# Swapping residues in an antibody Fv against a DUF1579 protein

The target is a DUF1579 domain-containing protein from Micrococcales.

Target sequence: MSVVDHLSPMRGQWHGTNRLRLMPTDDYQASTATAAIAVTAVRFVSIAYTWSDGDAPQDGLILVGGDADSASGVWQDSWHTGPTWMTFSGGIGQDDVLRLTGSYPAESGPDWGWHIHIRPQDATITMHNLVPGQEPYQVVELALESVG

Starting Fv, numbered sequentially along each chain: VH: QVQLQESGPGLVKPSETLSLTCTVSGGSISNALYYWGWIRQPPGKGLEWIGSIFYDGTTHYNPSLKSRVTISVDTSKNQFSLKMNSMTAADTAVYYCARGAPGFRLGLYSTYHLTVDYWGQGTLVTVSS VL: QSALTQPPSVSGAPGQRVAISCTGSSASSGSSSNLHWYQQLPRTAPKLLIYGNRRRPSGVPDRFSGSQSGTSASLVITGLQPEDEADYFCQSSDSDSRVTVFGTGTKVTVL

The two are predicted to dock like this:
């Protein structure tokens, strides 16, 4: 099964809520979100979404493709990644969750992990920070609802 | 609950070396999410960052103080320390130890944007003959 | 030396709104800004009040909020309470030099 086929229920225009926290002990801050999810270049799904940091508009793009056991993707977000992007690899579990695994440099010590989980049954995307020696924690939840 | 407590002398003679220790309780100094710092405040004045240390020994110092400051960490005691050489009357201040946490975005960009989310109670250090 | 400038003082009556500006050459606009705010009650250590321009740690009342416009940031206190009488400091960190800078400080007086 391809990633394109797996994510087909998510295609279209969406409204939703983005929830963001930075520290593991913080409450989430919510903002209104939108997403446009489409097939591009035949074998890829683009997830173009918006959110806001208070009144400051933000947007991002996840581009993902491949197969259930060999998925790959890139992610760029105006707030999280700045002028570059992150690259990811992963696959689709028996629970139908597409899990994308990436890493980024910390100032010192080993790289930190950043995982993106895409759940087509719930139309929900979560992002998780993995700091060595700590439990992983969720930073972002993008919950999408049918087109208004 | 993370708590930080400064210890050290309250009086230092001019030209001598200040030595302070911060004891961390309710959390581990070896947690890779956090940095550990020293900040001072002259009486009636603002805050001045002295420097910070990561548990692996990596340090960053205020450029104006760097030539006379050393920060060190002892993970086995859950402590970090400040030494400041050549003290003068201008160095009289309340000295705080502090925990620095990521205070901004996470992900590929901007991994070093630290906030001070816990402060010690502060210890007054007076430099006087 | 601080590159972040704040007004030396502001005042308001209980229930009023006050705003404290923080400006400087190291301030950035939009999503790249990373200003933090601290409250220092008399004879106590500072306490984190706002981080990442507008984020409140758990336990900070929602009458405290942060905003940013251009090269300037503001801490806003609505519904001013007598216990809000304190000094307030902004702070930034430079990711290239790893230098932390505090603002000059603002005394809030509750009339």
């Amino acid at each position: 099964m391809s990633v394109v086929d797996h994510l087909s229920p998510m295609r279209g225009q969406w409204h939703g809520t983005n929830r963001l926290r930075l520290m593991p002990t913080d409450d989430y801050q919510a903002s209104t979100a939108t997403a446009a999810i489409a097939v591009t270049a035949v074998r890829f799904v683009s997830i173009a979404y918006t959110w806001s940091d208070g009144d400051a508009p933000q947007d991002g793009l996840i581009l993902v493709g491949g197969d259930a056991d060999s998925a790959s993707g890139v992610w760029q977000d105006s707030w999280h990644t700045g002028p570059t992007w992150m690259t990811f690899s992963g696959g689709i579990g028996q629970d139908d969750v597409l899990r994308l695994t990436g890493s980024y440099p910390a100032e010192s010590g080993p790289d930190w992990g950043w995982h993106i989980h895409i759940r087509p049954q719930d139309a929900t995307i979560t992002m998780h920070n993995l700091v060595p020696g700590q439990e992983p924690y969720q930073v972002v939840e993008l919950a999408l609802e049918s087109v208004g | 609950q993370v708590q930080l407590q400064e210890s050290g002398p309250g009086l230092v003679k001019p030209s001598e070396t200040l030595s302070l220790t911060c004891t961390v309780s309710g959390g581990s100094i070896s947690n890779a999410l956090y940095y550990w710092g020293w900040i001072r405040q002259p009486p009636g004045k603002g805050l001045e960052w002295i420097g910070s240390i990561f548990y692996d020994g990596t340090t960053h110092y205020n450029p104006s103080l760097k030539s006379r400051v050393t920060i060190s960490v002892d993970t086995s005691k859950n402590q970090f320390s400040l030494k400041m050489n050549s003290m003068t009357a201008a160095d009289t201040a309340v000295y705080y130890c502090a925990r620095g946490a990521p205070g901004f975005r996470l992900g590929l960009y901007s991994t070093y944007h630290l906030t001070v989310d816990y402060w010690g109670q502060g210890t007054l250090v007076t430099v006087s003959s | 030396q601080s590159a972040l400038t704040q007004p030396p003082s502001v005042s308001g009556a209980p229930g009023q709104r006050v705003a404290i500006s923080c400006t400087g050459s190291s301030a950035s606009s939009g999503s790249s800004s990373n200003l933090h705010w601290y409250q220092q009650l008399p004879r106590t250590a500072p306490k984190l009040l706002i981080y990442g321009n507008r984020r409140r740690p758990s336990g900070v009342p929602d009458r405290f909020s942060g905003s940013q416009s251009g090269t300037s940031a503001s801490l806003v206190i609505t519904g001013l309470q007598p216990e809000d009488e304190a000094d307030y400091f902004c702070q930034s960190s430079d990711s290239d030099s790893r230098v932390t800078v505090f603002g000059t400080g603002t005394k809030v007086t509750v009339l």

Every structure and change in binding described here is predicted, not measured.

## VL S58A

Introducing VL S58A is predicted to leave affinity about the same. This CDR-L2 serine only grazes the target's T25–D27 loop, and alanine remains similarly peripheral, so the hydroxyl appears dispensable. The starting Fv remains the working design.

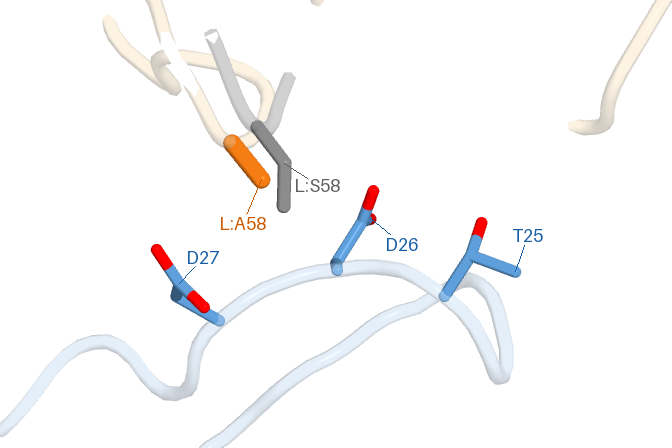
VL S58A beside target T25, D26 and D27, with the old side chain gray, the new one orange and target residues blue. These views use one predicted model apiece and draw its polar contacts as dashes; some don't hold up in repeat predictions, and the text doesn't count them.

## VH R105M + VH G107I + VL R54Y

Calculations indicate that these swaps are together neutral toward complex formation. In CDR-H3, VH M105 leaves target W79 for W112 and N129, while VH I107 gains a backbone hydrogen bond with target H80. VL Y54 still hydrogen-bonds to target D53 but, being uncharged, loses the salt bridge. Gains may offset losses, and nothing is kept.

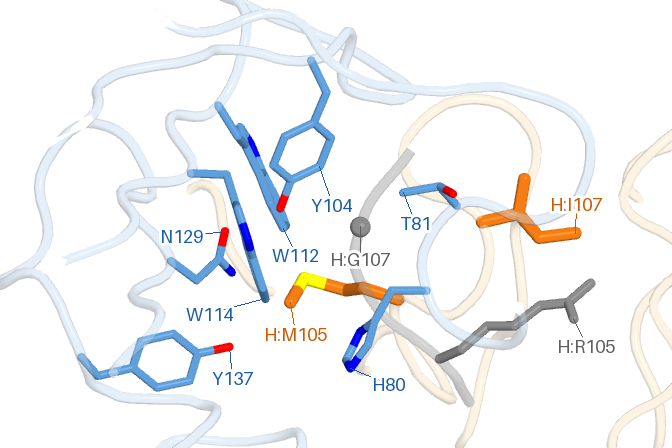
VH G107I + R105M near target H80, W112 and N129, with the old binder laid onto the new pose.

## VH Y35F + F104L + Y109I

Predicted binding by this variant resembles that of the working design. VH F35 gives up tyrosine's contact with target E107, and VH L104 lies against target L22 and W79. VH I109 leaves target P83 for hydrophobic L22, W114 and V139, while VH L106 loses target W114. One nonpolar residue may simply be replacing another. The swaps are dropped.

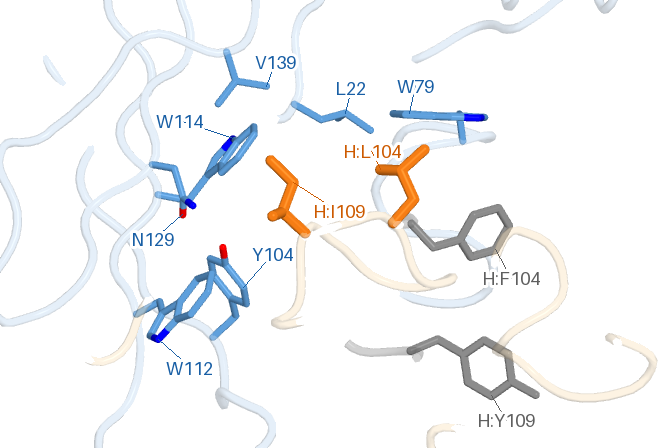
VH Y109I + F104L near target L22, W79, W114 and V139, with the old binder laid onto the new pose.

## VH L33N

With VH L33N present, the binder's hold is expected to loosen. The CDR-H1 leucine nestles among target P24, W112, V131 and Q134, whereas asparagine cannot be placed reliably. The side chains are similar in size, suggesting that a polar amide suits this largely nonpolar patch poorly. Leucine stays.

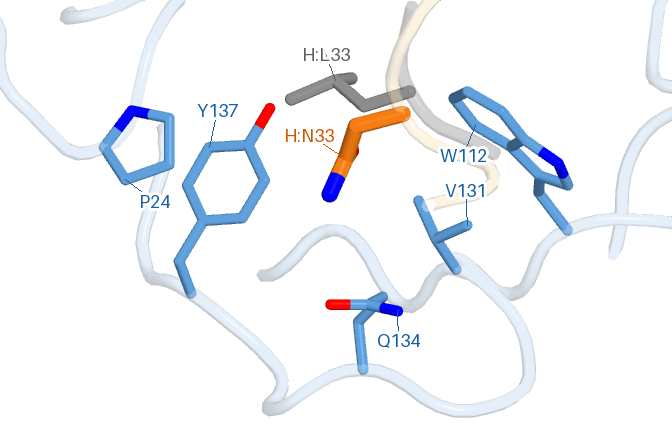
VH L33N among target P24, W112, V131 and Q134.

## VH Y112F

Taken alone, VH Y112F may well bind as tightly as the working design, by prediction. Either ring at this CDR-H3 position rests against target E107, so the hydroxyl seems to add little. The swap is not adopted.

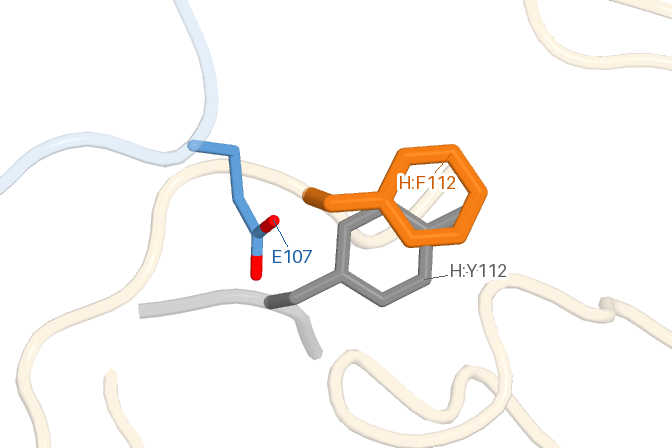
VH Y112F beside target E107.

## VH Y112D

Introducing VH Y112D raises predicted affinity. The ring's contact with target E107 disappears, and aspartate finds no lasting partner, so the contacts do not explain the gain. A residue can touch the target without being the best choice for its position. VH D112 enters the working design.

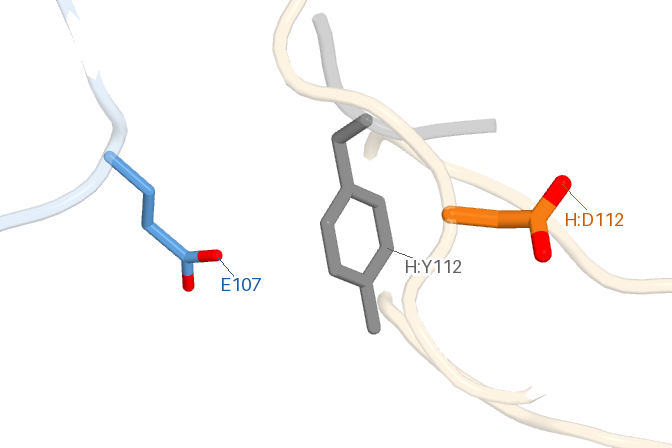
VH Y112D beside target E107.

## VH P102Q + F104P + S110T

Calculations indicate that these CDR-H3 swaps favor complex formation. The binder settles differently: VH Q102 meets target W112 instead of M23, and VH P104 keeps target L22 while exchanging W79 for W114 and N129. VH T110 skims target W79–G82, where serine had no stable contact. Proline restricts the backbone and may reshape the loop usefully, but no single swap can be credited. All three carry forward.

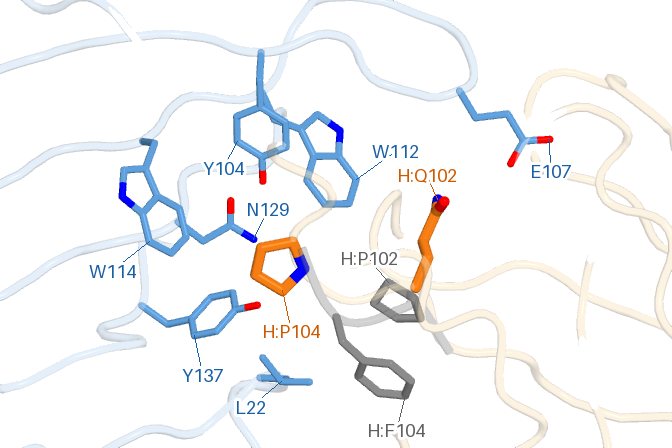
VH F104P + P102Q near target L22, W112, W114 and N129, with the old binder laid onto the new pose.

## VH R105F

Computed binding by the VH R105F variant is close to that of the working design. Arginine only brushes target Y104 and P105 in this pose, while phenylalanine lies against target L22 and M23. Hydrogen bonds to target Q29, E107 and S108 disappear elsewhere, perhaps cancelling the nonpolar gain. Arginine stays.

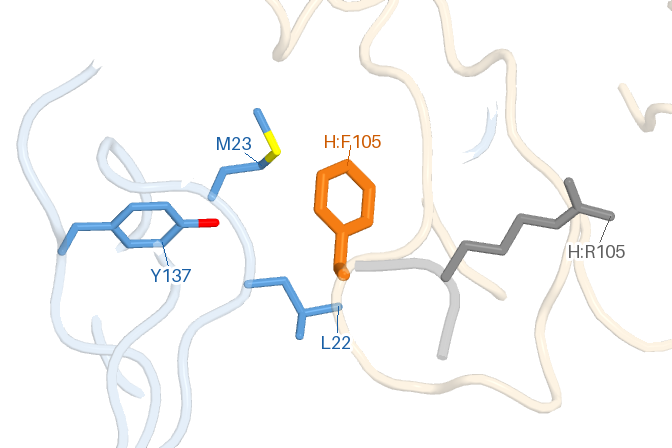
VH R105F near target L22 and M23, with the old binder laid onto the new pose.

## VL R55F

With VL R55F in place, the binder's grip is expected to hold. The CDR-L2 arginine forms a salt bridge with target D53 and a hydrogen bond with Q29. Phenylalanine instead spreads over target L20, L22, Q29 and W79, packing that plausibly compensates for the polar bonds. The working design is unchanged.

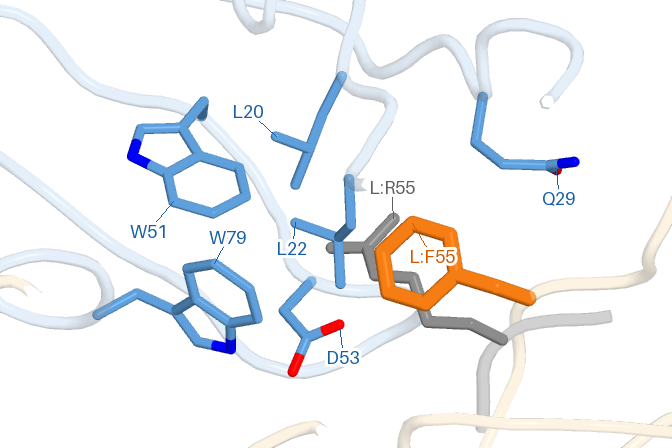
VL R55F among target L20, L22, Q29, D53 and W79.

## VH G103F

On its own, VH G103F may well bind more tightly than the working design, according to the prediction. Glycine scarcely reaches target L22 and M23, whereas the ring presses against both, probably burying their hydrophobic surfaces. In CDR-H1, VH N31 and A32 also gain hydrogen bonds to the backbones of target G133 and P132, although VL R55 loses target L20 and Q29. The swap is kept.

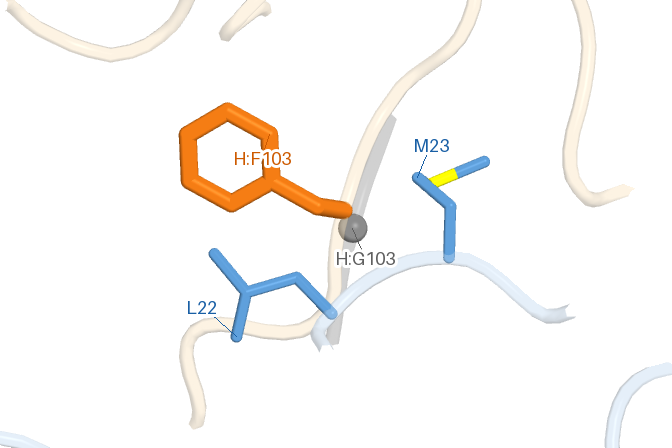
VH G103F beside target L22 and M23.

## VH G107A

Introducing VH G107A preserves modelled affinity. The backbone hydrogen bond with target H80 survives, and the added methyl meets target T81. There is evidently room for it but no clear benefit, so glycine stays.

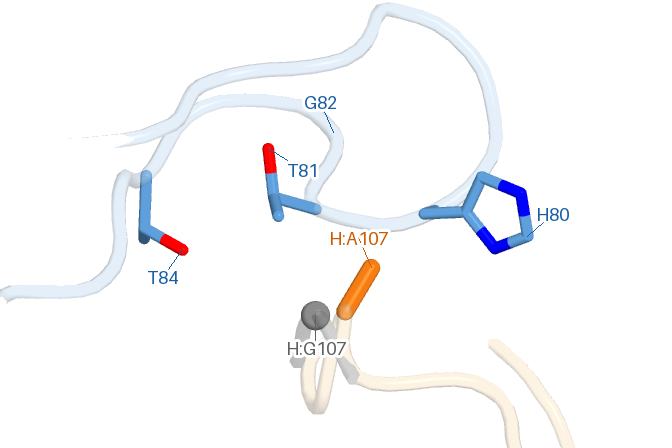
VH G107A beside target H80, T81 and G82.

## VH N31K + F54Y + D56P

Calculations indicate that this combination strongly disfavors complex formation. VH K31 keeps the hydrogen bond to target G133 but loses the one to Q134, and neighboring VH A32 loses its backbone pairing with target P132. In CDR-H2, VH Y54 still meets target S108, while VH P56 loses aspartate's faint contact with target G109. A disturbed CDR-H1 or a proline-strained CDR-H2 could be responsible, but the effects cannot be separated. None is kept.

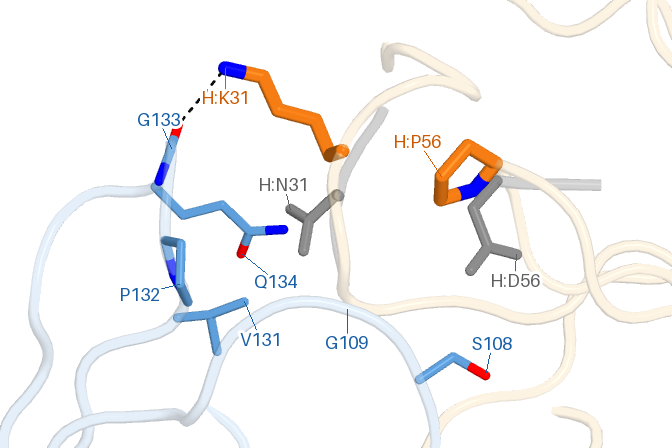
VH N31K + D56P near target G109, P132, G133 and Q134.

## VH P104L

Predicted binding by the VH P104L variant roughly matches that of the working design. Leucine trades proline's contacts with target L22, W114 and N129 for target Y104 and W112. Proline's rigidity therefore seems unnecessary at this stage, though it stays in the design.

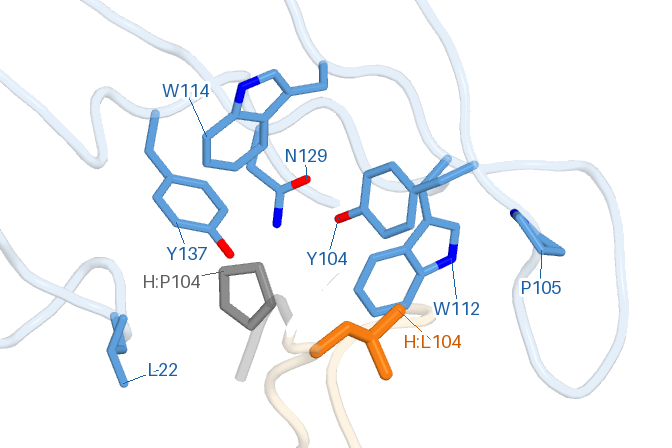
VH P104L among target L22, Y104, W112, W114 and N129.

## VH Y34R

With VH Y34R present, the binder's hold is expected to stay much the same. Both side chains only graze the target around M23. CDR-H2 gains contacts along target E107–G109 while VH N31 loses contacts with target G133 and Q134, possibly an even trade. Tyrosine is retained.

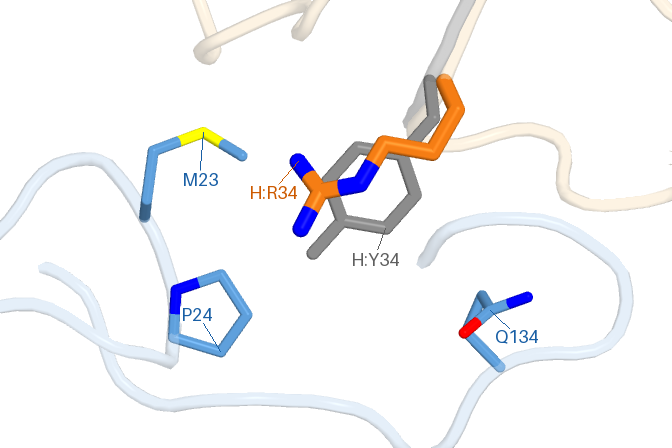
VH Y34R near target M23, P24 and Q134.

## VH A32V + R105F + G107H

Taken together, these swaps may well weaken binding relative to the working design, the prediction suggests. VH V32 loses the backbone hydrogen bond with target P132, and VH N31 loses its bond to target G133. VH F105 touches target L22 and W79 but lacks arginine's bond to the W79 backbone. VH H107 keeps its bond with target H80 and adds contact with T81 and G82. Branched valine may unsettle CDR-H1, but it is never tested alone. The variant is set aside.

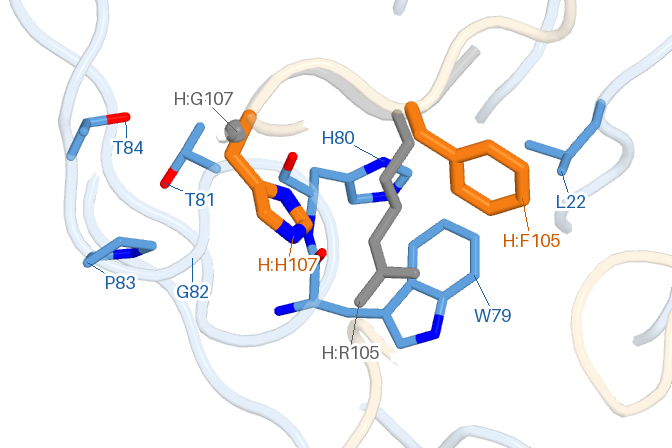
VH G107H + R105F near target L22, W79, H80, T81 and G82.

## VH F54Q

Introducing VH F54Q keeps predicted affinity about level. The CDR-H2 ring leans on target S108, whereas glutamine only skims target E107 and S108. An aromatic contact with this small polar residue appears to be worth little. The swap is not carried forward.

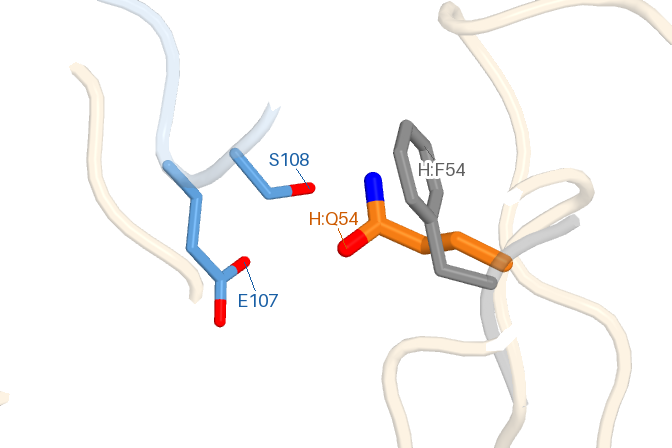
VH F54Q beside target E107 and S108.

## What this target wants from a binder

The best design carries VH P102Q + G103F + F104P + S110T + Y112D. It is predicted to bind far better than the starting Fv, with a confidently modelled interface.

Final sequence: VH: QVQLQESGPGLVKPSETLSLTCTVSGGSISNALYYWGWIRQPPGKGLEWIGSIFYDGTTHYNPSLKSRVTISVDTSKNQFSLKMNSMTAADTAVYYCARGAQFPRLGLYTTDHLTVDYWGQGTLVTVSS VL: QSALTQPPSVSGAPGQRVAISCTGSSASSGSSSNLHWYQQLPRTAPKLLIYGNRRRPSGVPDRFSGSQSGTSASLVITGLQPEDEADYFCQSSDSDSRVTVFGTGTKVTVL

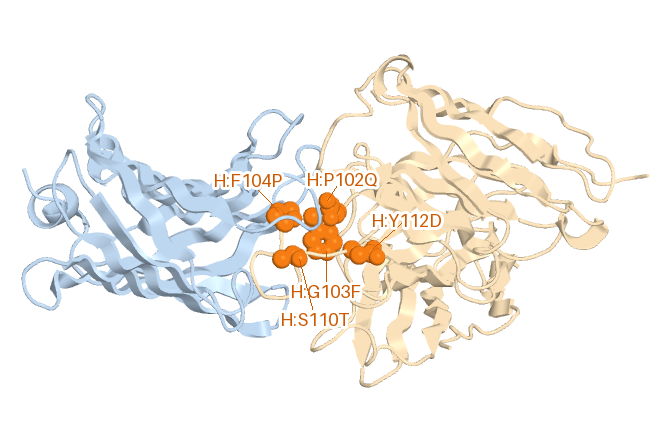
The final complex, with the target pale blue, the binder pale orange and side chains that differ from the start as orange spheres.

The predictions favor a nonpolar center: an aromatic VH F103 against target L22 and M23, proline or leucine at VH 104, and VH L33 against target P24, W112 and V131. VH L106, never swapped, sits among target W75, H80, M86, Y104 and W114. Aspartate is preferred to a ring at VH 112, while VH Q102 and T110 are supported only as part of a combination.

Polar bonds surround this center. VH N31 and A32 engage target P132–Q134, and VH R105–G107 bond to the backbone of target W79 and H80. VL Y51 bonds to target D26, VL R54 and R55 pair with target D53, and VL R98 pairs with target E107, although phenylalanine serves about equally at VL 55.

The predictions argue against asparagine at VH 33 and against combinations that break the pairing of VH A32 with target P132. The swaps tried singly at the fringe, at VH 34, VH 54 and VL 58, offer no clear gain.